# Designing a minibinder against RNA polymerase subunit sigma-70

This site on sigma-70 from Intrasporangiaceae asks a binder to cover aromatic and aliphatic side chains on a helical surface while accommodating the acidic and polar groups right beside them. Every verdict on binding here rests on computed assessments of predicted structures, with nothing measured.

Target sequence: MDEDEAAFAEFVTHEWSRLVRVGYLLTGDVGRAEDLVQQALVKVHRHWSRVSREGSPYAYTRAAVSNESSSWWRRRRVPEDLGEVPSVTDSGKADAYAVVDSRDELVRVLSTLPPRMRAVIVLRFYEDLSESETAKALGMSVGSVKSQTSRGLGRLRLAMTGPAVPASSLQTNGA

Starting binder, 75 residues: MSEFLEELEKEGKEELKKYDGSPDFEQYSDLISELWKKFFKYASDNGFDFSDFPFLFLAFARARRALLRAFRRRR

Predicted structure:
Amino acid sequence: MDEDEAAFAEFVTHEWSRLVRVGYLLTGDVGRAEDLVQQALVKVHRHWSRVSREGSPYAYTRAAVSNESSSWWRRRRVPEDLGEVPSVTDSGKADAYAVVDSRDELVRVLSTLPPRMRAVIVLRFYEDLSESETAKALGMSVGSVKSQTSRGLGRLRLAMTGPAVPASSLQTNGA
Amino acid sequence: MSEFLEELEKEGKEELKKYDGSPDFEQYSDLISELWKKFFKYASDNGFDFSDFPFLFLAFARARRALLRAFRRRR
Repeated sequence: MDEDEAAFAEFVTHEWSRLVRVGYLLTGDVGRAEDLVQQALVKVHRHWSRVSREGSPYAYTRAAVSNESSSWWRRRRVPEDLGEVPSVTDSGKADAYAVVDSRDELVRVLSTLPPRMRAVIVLRFYEDLSESETAKALGMSVGSVKSQTSRGLGRLRLAMTGPAVPASSLQTNGA
Repeated sequence: MSEFLEELEKEGKEELKKYDGSPDFEQYSDLISELWKKFFKYASDNGFDFSDFPFLFLAFARARRALLRAFRRRR
């Protein structure tokens, strides 16, 4: 195995869980998180020589996961099944359909945020990026990152302070 | 490759059974990281090179998704 092969394999092996956790916080679903990370890894592989010499493969992959999660939410928002905007919700709220993992209160609360706001919060506070680093990763202005951070923290405080008040009473992520 | 992936899937399912009660997200994700390690070792031992990795990822994803289904059923 040449050095690029060995270094890439080691990167994937060591960073998989951490990257999937980021994707999980962004999507609320382990399967979607794994798929996003795998898609991002294909991109990192394509640019491996440059990314590994000039920067951080982890940071590059994380940015790809974060940006792709926003696109994923846009595609997801258009229902393939019935054409009606939210066709369904039937009774069967079985855990197999659950978008939000009820065992992880943080994921449940994060899922109440619009996708870009959620990405800002996850990068700023779970990944501990500065406002500037977050702006670069997400292709946003620093002012937008500041605004989304302030609004996102406000929504999270409301959702966490009133556990008897369902997070569903907050504004949903309709788009 | 097909036989290896089947054995990898079988091994992963046996590891999921070893957790007392239902495995959590971190235990599942760490298991998948260990399977990546075995997968890359197999690829190296069998002469796959860096240009093969995008297609190898598709092959690995089959075993990974079967384990995800097993993980969800145990939750």

The binder presents two helices. Helix 2 runs along the target's Val12, Trp16, Ser17 and Val20. Helix 3 sets phenylalanines around the target's Phe8 and His45, and arginines against its Asp29, Glu34 and Asp35. Each variant is made from the working design, the best one so far.

## The loop near the target's Glu5

With binder phenylalanine 48 changed to methionine, the complex is predicted to hold about as tightly as the starting one. Phe48 only grazes the target's Glu5, and methionine finds no lasting contact, so little is at stake. Phe48 stays.

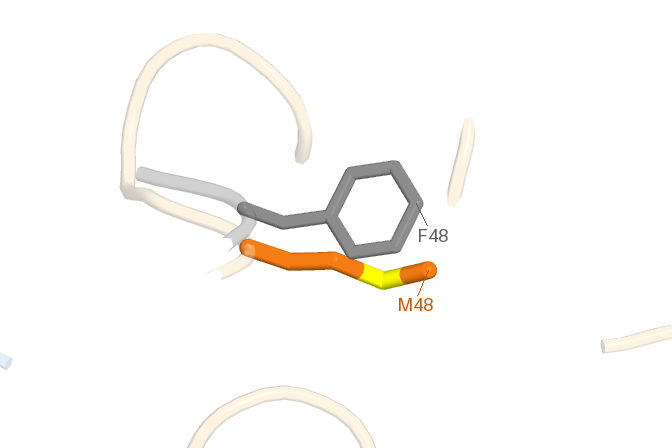
Phenylalanine 48 to methionine, with the old side chain gray and the new one orange; target residues, blue in close-ups, are too distant to appear here. In every panel, a dashed line is a polar contact in that particular model; the discussion ignores those that don't recur across predictions.

The phenylalanine 48 to valine variant's predicted grip is no tighter or looser than before. Valine brushes the target's Glu5 as the ring does, suggesting that the interface has no need of an aromatic group here. The change is not kept.

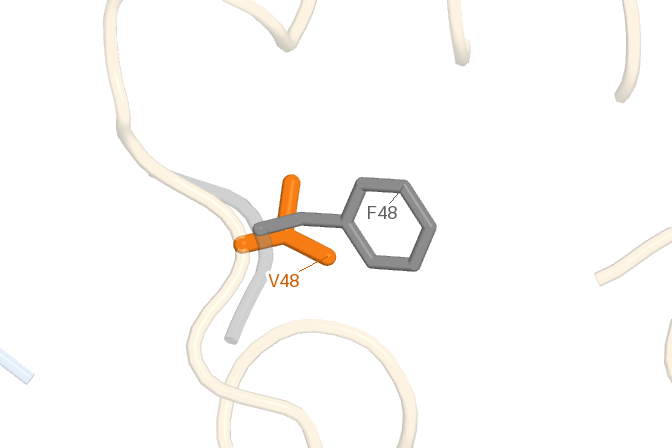
Phenylalanine 48 to valine, with no target residue near enough to show.

## The helix faces near the target's Trp16 and Gln38

Relative to the working design, isoleucine 32 to histidine gives a poorer predicted binder. Both side chains rest on the target's Trp16, and histidine adds a hydrogen bond to its Glu34. Elsewhere on helix 2, Trp36 gains contact with target Thr13, but Ser29 loses its packing on target Ser17 and Asp30 its hydrogen bond there. The new bond may not repay those losses and the cost of partly burying a polar ring. Ile32 stays.

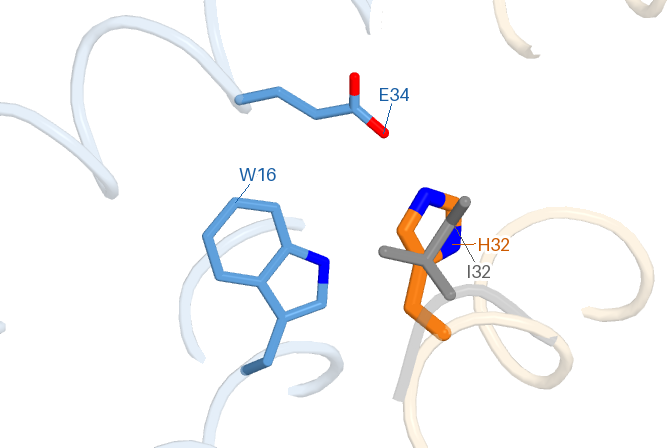
Isoleucine 32 to histidine, beside the target's Trp16 and Glu34.

For alanine 61 to phenylalanine, the computed verdict is impaired binding. On helix 3, alanine just reaches the target's Gln38, whereas phenylalanine lies against its Asp35. A nonpolar ring may screen that carboxylate from water without offering it a partner. Ala61 stays.

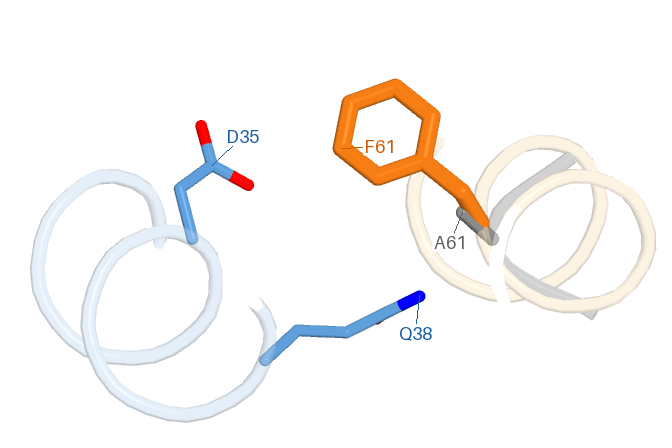
Alanine 61 to phenylalanine, beside the target's Asp35 and Gln38.

With isoleucine 32 to tyrosine, lysine 37 to glutamate, phenylalanine 50 to proline and leucine 68 to methionine together, predicted binding drops sharply. In the working design, Ile32, Lys37 and Leu68 meet the target's Trp16, Thr13 and Val30, respectively. Binder Phe50 nestles among target Asp4, Glu5, Phe8, His45 and Trp48, with backbone hydrogen bonds to Glu5 and His45.

The variant cannot be placed reliably on the target, so its contacts are unknown. Proline, which lacks both the aromatic ring and a backbone NH, is a plausible culprit, but no change is isolated. All four are discarded.

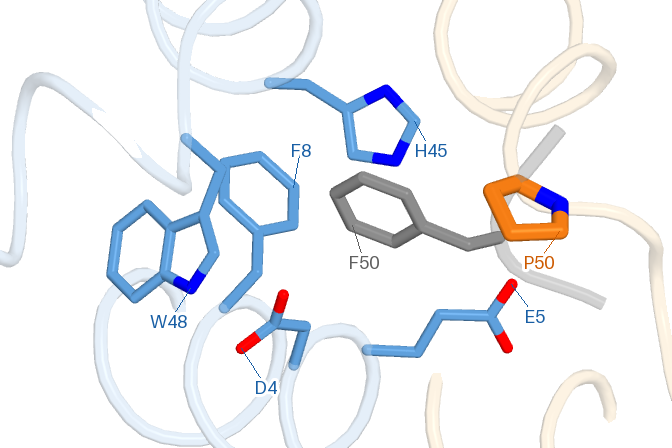
Phenylalanine 50 to proline, with the target's Asp4, Glu5, Phe8, His45 and Trp48.

## Along helix 2

The leucine 31 to isoleucine variant is expected to bind about as tightly as the working design. Neither isomer makes a persistent contact with the target, and Leu31 stays.

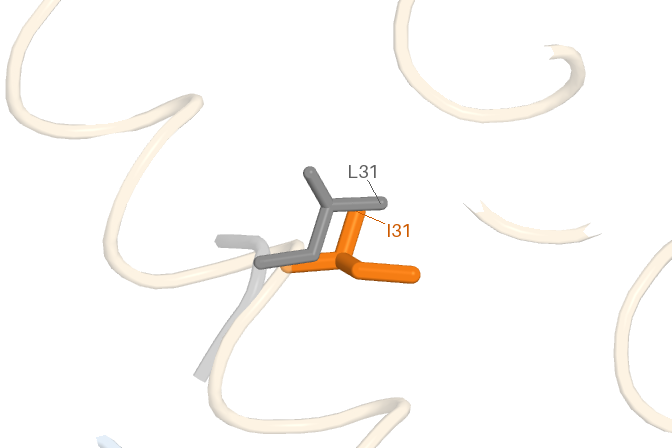
Leucine 31 to isoleucine, with no target residue within drawing distance.

The tryptophan 36 to leucine variant's modelled grip is tighter than before. Tryptophan touches the target's Val12 and Trp16, and leucine keeps only Trp16. However, binder Phe40 now reaches target Thr13, and binder Ser44 hydrogen-bonds to target Glu5. The smaller side chain may let the helix settle better along its length. This becomes the working design.

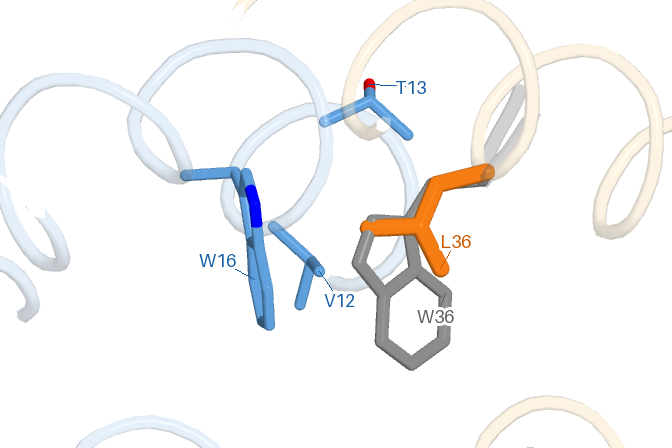
Tryptophan 36 to leucine, beside the target's Val12, Thr13 and Trp16.

Changing glutamate 26 to histidine yields a roughly equivalent binder in the prediction. A salt bridge to the target's Arg21 disappears with nothing steady in its place. That ion pair probably adds little, as is common where water competes for the charges. Glu26 stays.

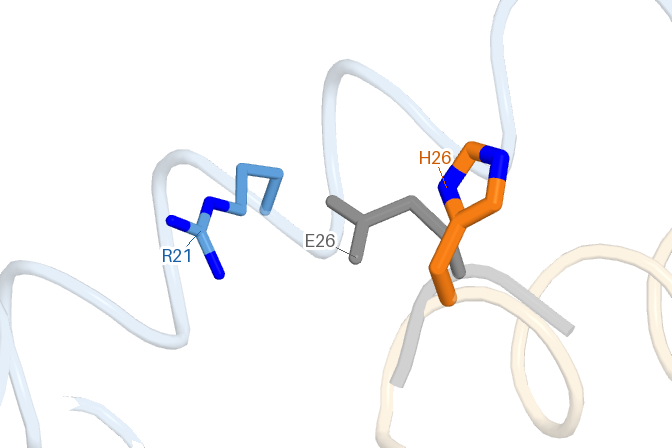
Glutamate 26 to histidine, beside the target's Arg21.

For leucine 36 to isoleucine, the prediction is an impaired binder. Isoleucine still meets the target's Trp16, and binder Pro54 and Phe57 gain contacts with target Val42 and Trp16. Lost are the links from binder Phe40, Ser44 and Phe53 to target Thr13, Glu5 and Ala9, respectively. Branching next to the backbone may seat the helix differently, so shape seems to matter as well as size. Leu36 stays.

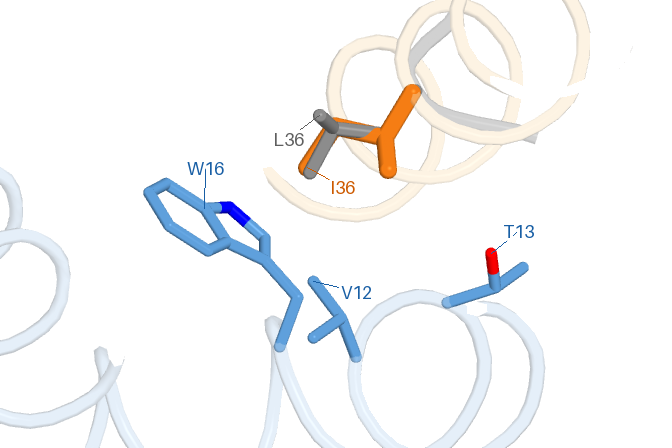
Leucine 36 to isoleucine, beside the target's Val12, Thr13 and Trp16.

Given serine 33 to alanine, predicted binding rises. In the working design, serine hydrogen-bonds to the backbone of the target's Thr13 and leans on its Trp16, while alanine keeps just the Trp16 contact. Alanine favors helices and carries no hydroxyl to strip of water, which may outweigh the lost bond. The change is carried forward.

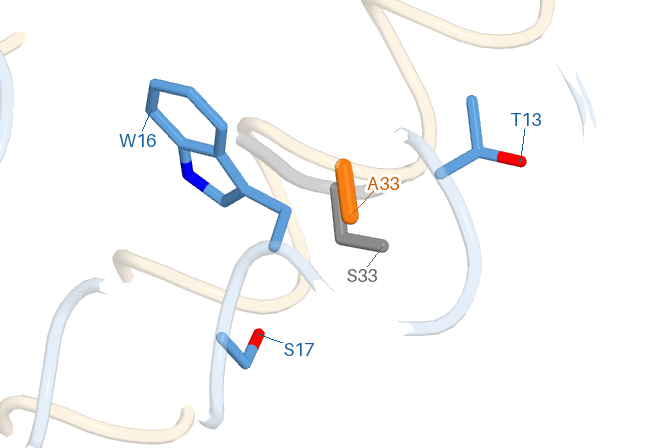
Serine 33 to alanine, beside the target's Thr13, Trp16 and Ser17.

## The patch around the target's Leu41

The phenylalanine 57 to asparagine variant is predicted to bind less tightly than the working design. From helix 3, the ring covers the target's Phe8, Val12, Gln38 and Leu41. Asparagine engages only Gln38, with hydrogen bonds to its side chain and backbone. Binder Phe53 trades target Glu5 and Ala9 for Leu41 and Val42, and binder Ser44 loses its bond to Glu5. The new polar bonds appear to be a poor substitute for nonpolar cover. Phe57 stays.

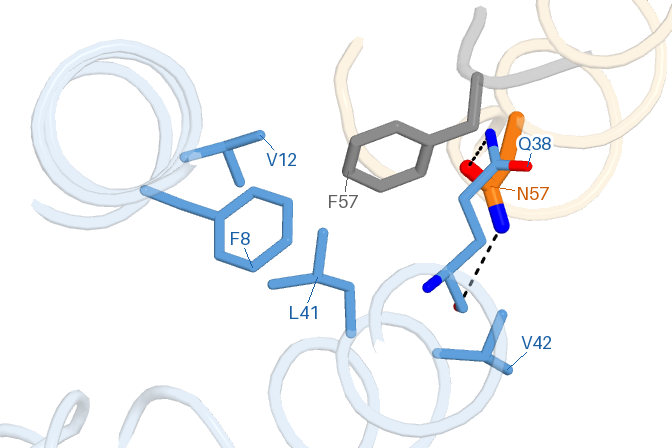
Phenylalanine 57 to asparagine, among the target's Phe8, Val12, Gln38, Leu41 and Val42.

## The target surface from Ser17 to Asp35

With aspartate 24 to threonine, serine 29 to threonine, aspartate 49 to glycine and phenylalanine 71 to tyrosine, the computed grip is tighter than before. On helix 2, Thr29 keeps serine's packing and backbone hydrogen bond with target Ser17, adds another hydrogen bond to it, and reaches target Val20. Threonine's hydroxyl and methyl suit such a mixed surface. On helix 3, Tyr71 rests against target Val30, which phenylalanine only skims.

In the binder's loops, position 24 still has no stable contact and position 49 still grazes target Glu5, though removing two negative charges could ease the approach to an acidic site. No single change can be credited, and all four enter the working design.

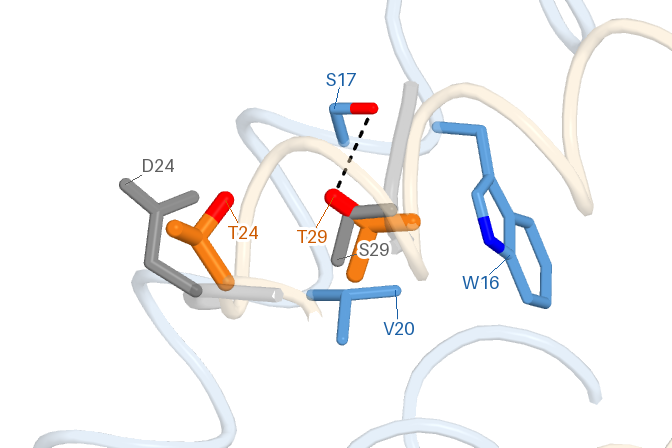
Serine 29 to threonine and aspartate 24 to threonine, with the target's Trp16, Ser17 and Val20.

Combining alanine 33 to threonine, arginine 64 to proline, leucine 68 to alanine and arginine 72 to leucine makes a far poorer predicted binder. Arg64 lies against the target's Trp16 and Glu34, forms salt bridges with its Glu34 and Asp35, and hydrogen-bonds to its Gln38. Proline hardly reaches Glu34 and Gln38. Binder Ala68 only brushes target Gly31, where leucine packs, and Leu72 gives up the salt bridge to target Asp29. Binder Thr33 exchanges target Trp16 for Thr13 and a hydrogen bond to Ser17.

The whole binder also shifts. Lost charge pairing and a proline within helix 3 are likely causes, but the effects cannot be separated. None of these changes is kept.

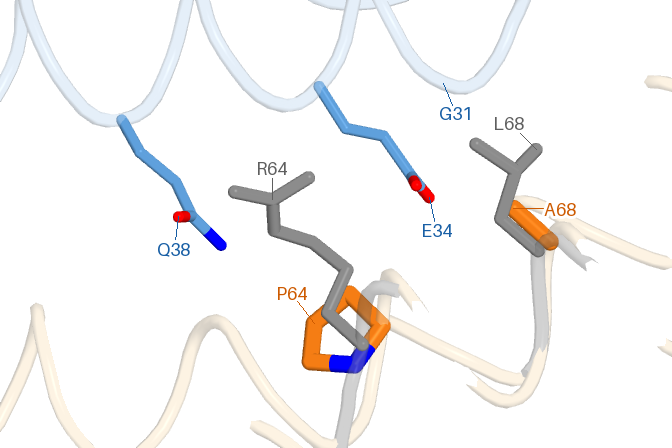
Arginine 64 to proline and leucine 68 to alanine near the target's Gly31, Glu34 and Gln38, with the old binder superimposed on the new pose.

## Polar contacts at the target's Glu5 and Gln38

For serine 44 to asparagine, the computed verdict is equivalent binding. Asparagine preserves the hydrogen bond from helix 2 to the target's Glu5 and also touches its Met1. Either small donor seems adequate, and Ser44 stays.

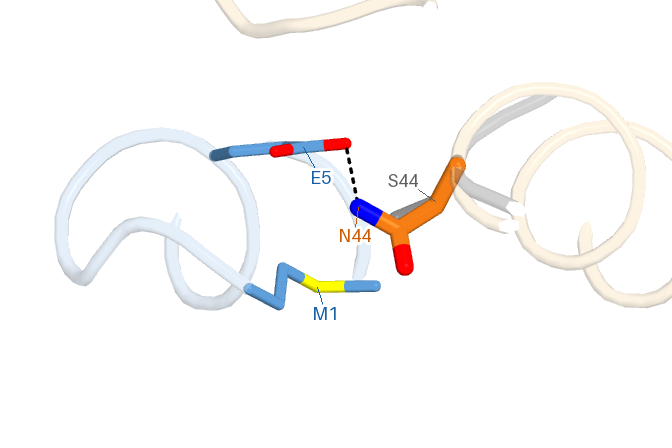
Serine 44 to asparagine, beside the target's Met1 and Glu5.

With alanine 61 to glutamine, predicted binding stays about level. A glancing contact with the target's Gln38 becomes a hydrogen bond, perhaps just repaying the cost of ordering a flexible side chain. This polar spot appears to accept an amide more readily than the earlier aromatic ring. Ala61 stays.

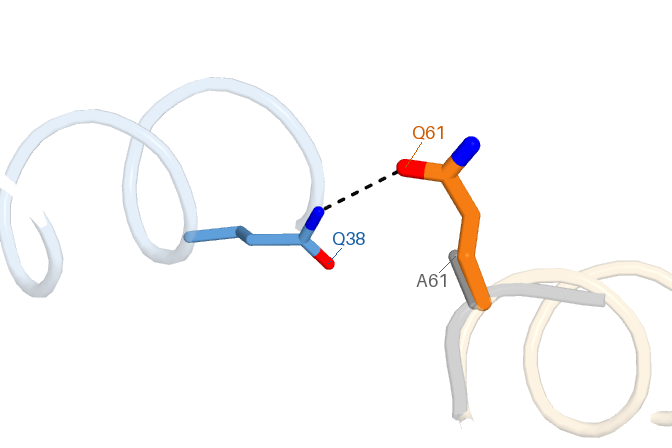
Alanine 61 to glutamine, beside the target's Gln38.

The phenylalanine 48 to tyrosine variant is modelled as binding about as tightly as the working design. Despite the added hydroxyl, this loop residue still only skims the target's Glu5. Phe48 stays.

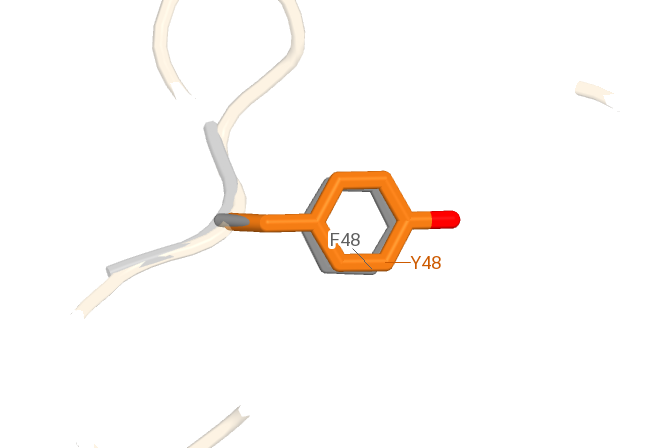
Phenylalanine 48 to tyrosine, with no target residue close enough to appear.

## Helix 3 over the target's Phe8

The phenylalanine 53 to leucine variant's expected grip is about the same as before. Leucine keeps the target's Phe8 and His45 and exchanges its Glu5 and Ala9 for Val42. Binder Phe50 leaves target Asp4 and Trp48 but gains Ala9 and a backbone hydrogen bond to Glu5. Binder Pro54 also reaches Val42, while Ser44 loses its bond to the target. Gains and losses appear to cancel, and Phe53 stays.

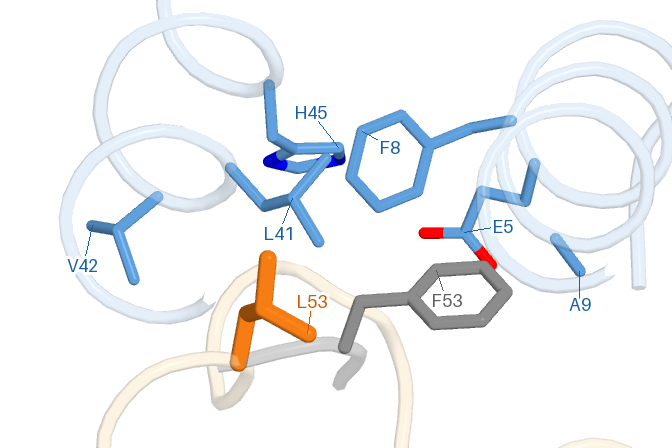
Phenylalanine 53 to leucine, among the target's Glu5, Phe8, Ala9, Leu41, Val42 and His45.

Relative to the working design, phenylalanine 57 to leucine gives a comparable predicted binder. Of the ring's contacts with target Phe8, Val12, Gln38 and Leu41, only Leu41 remains. Set beside the asparagine result, this suggests that nonpolar character matters more here than aromaticity. Phe57 stays.

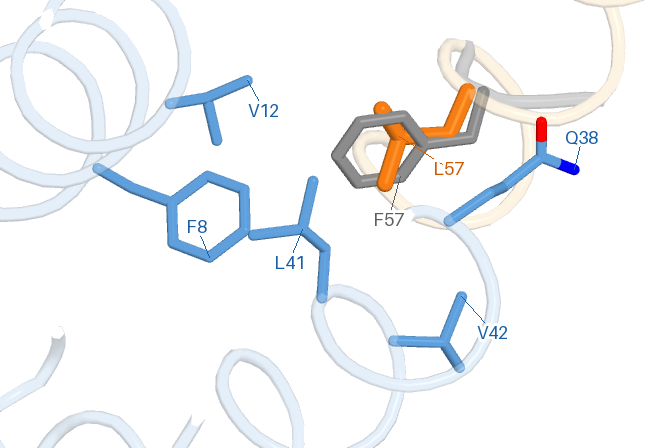
Phenylalanine 57 to leucine, among the target's Phe8, Val12, Gln38, Leu41 and Val42.

## The whole interface

The best design overall carries Thr24, Thr29, Ala33, Leu36, Gly49 and Tyr71. It is predicted to bind far better than the starting design, and its interface is modelled with confidence.

Final sequence: MSEFLEELEKEGKEELKKYDGSPTFEQYTDLIAELLKKFFKYASDNGFGFSDFPFLFLAFARARRALLRAYRRRR

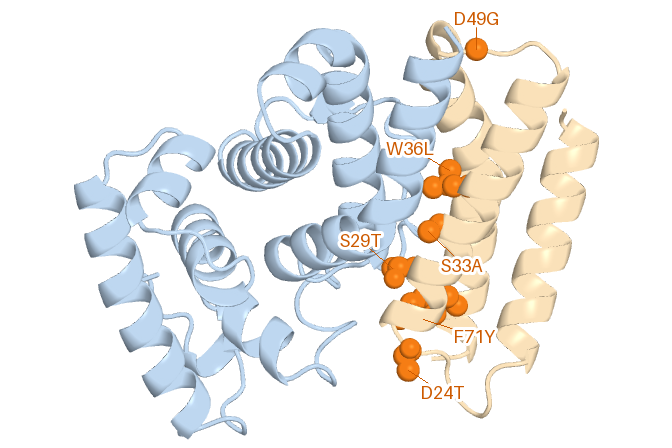
The final complex, with the target pale blue, the binder pale orange and side chains that differ from the start as orange spheres.

On binder helix 2, the predictions favor modest nonpolar side chains against the target's Trp16: Ile32, Ala33 and Leu36. Binder Phe25 and Phe40 pack on either side, though neither is varied. Thr29 and Tyr71 are favored as part of a group that also removes two loop aspartates.

On helix 3, the favored design surrounds the target's Phe8 with Phe50, Phe53 and Phe57, and leucine serves about as well at either 53 or 57. Binder Arg64, Arg65 and Arg72 pair with the target's acidic residues, although Arg65 is untested and the support for Phe50, Arg64 and Arg72 comes from combined changes. Binder positions 26, 31, 44 and 48 tolerate the substitutions tried.

The predictions argue against histidine at 32, tryptophan or isoleucine at 36, asparagine at 57, phenylalanine at 61 and, less certainly, proline at 50 or 64. Over this target's hydrophobic patches, they favor a well-fitting nonpolar side chain above an extra hydrogen bond.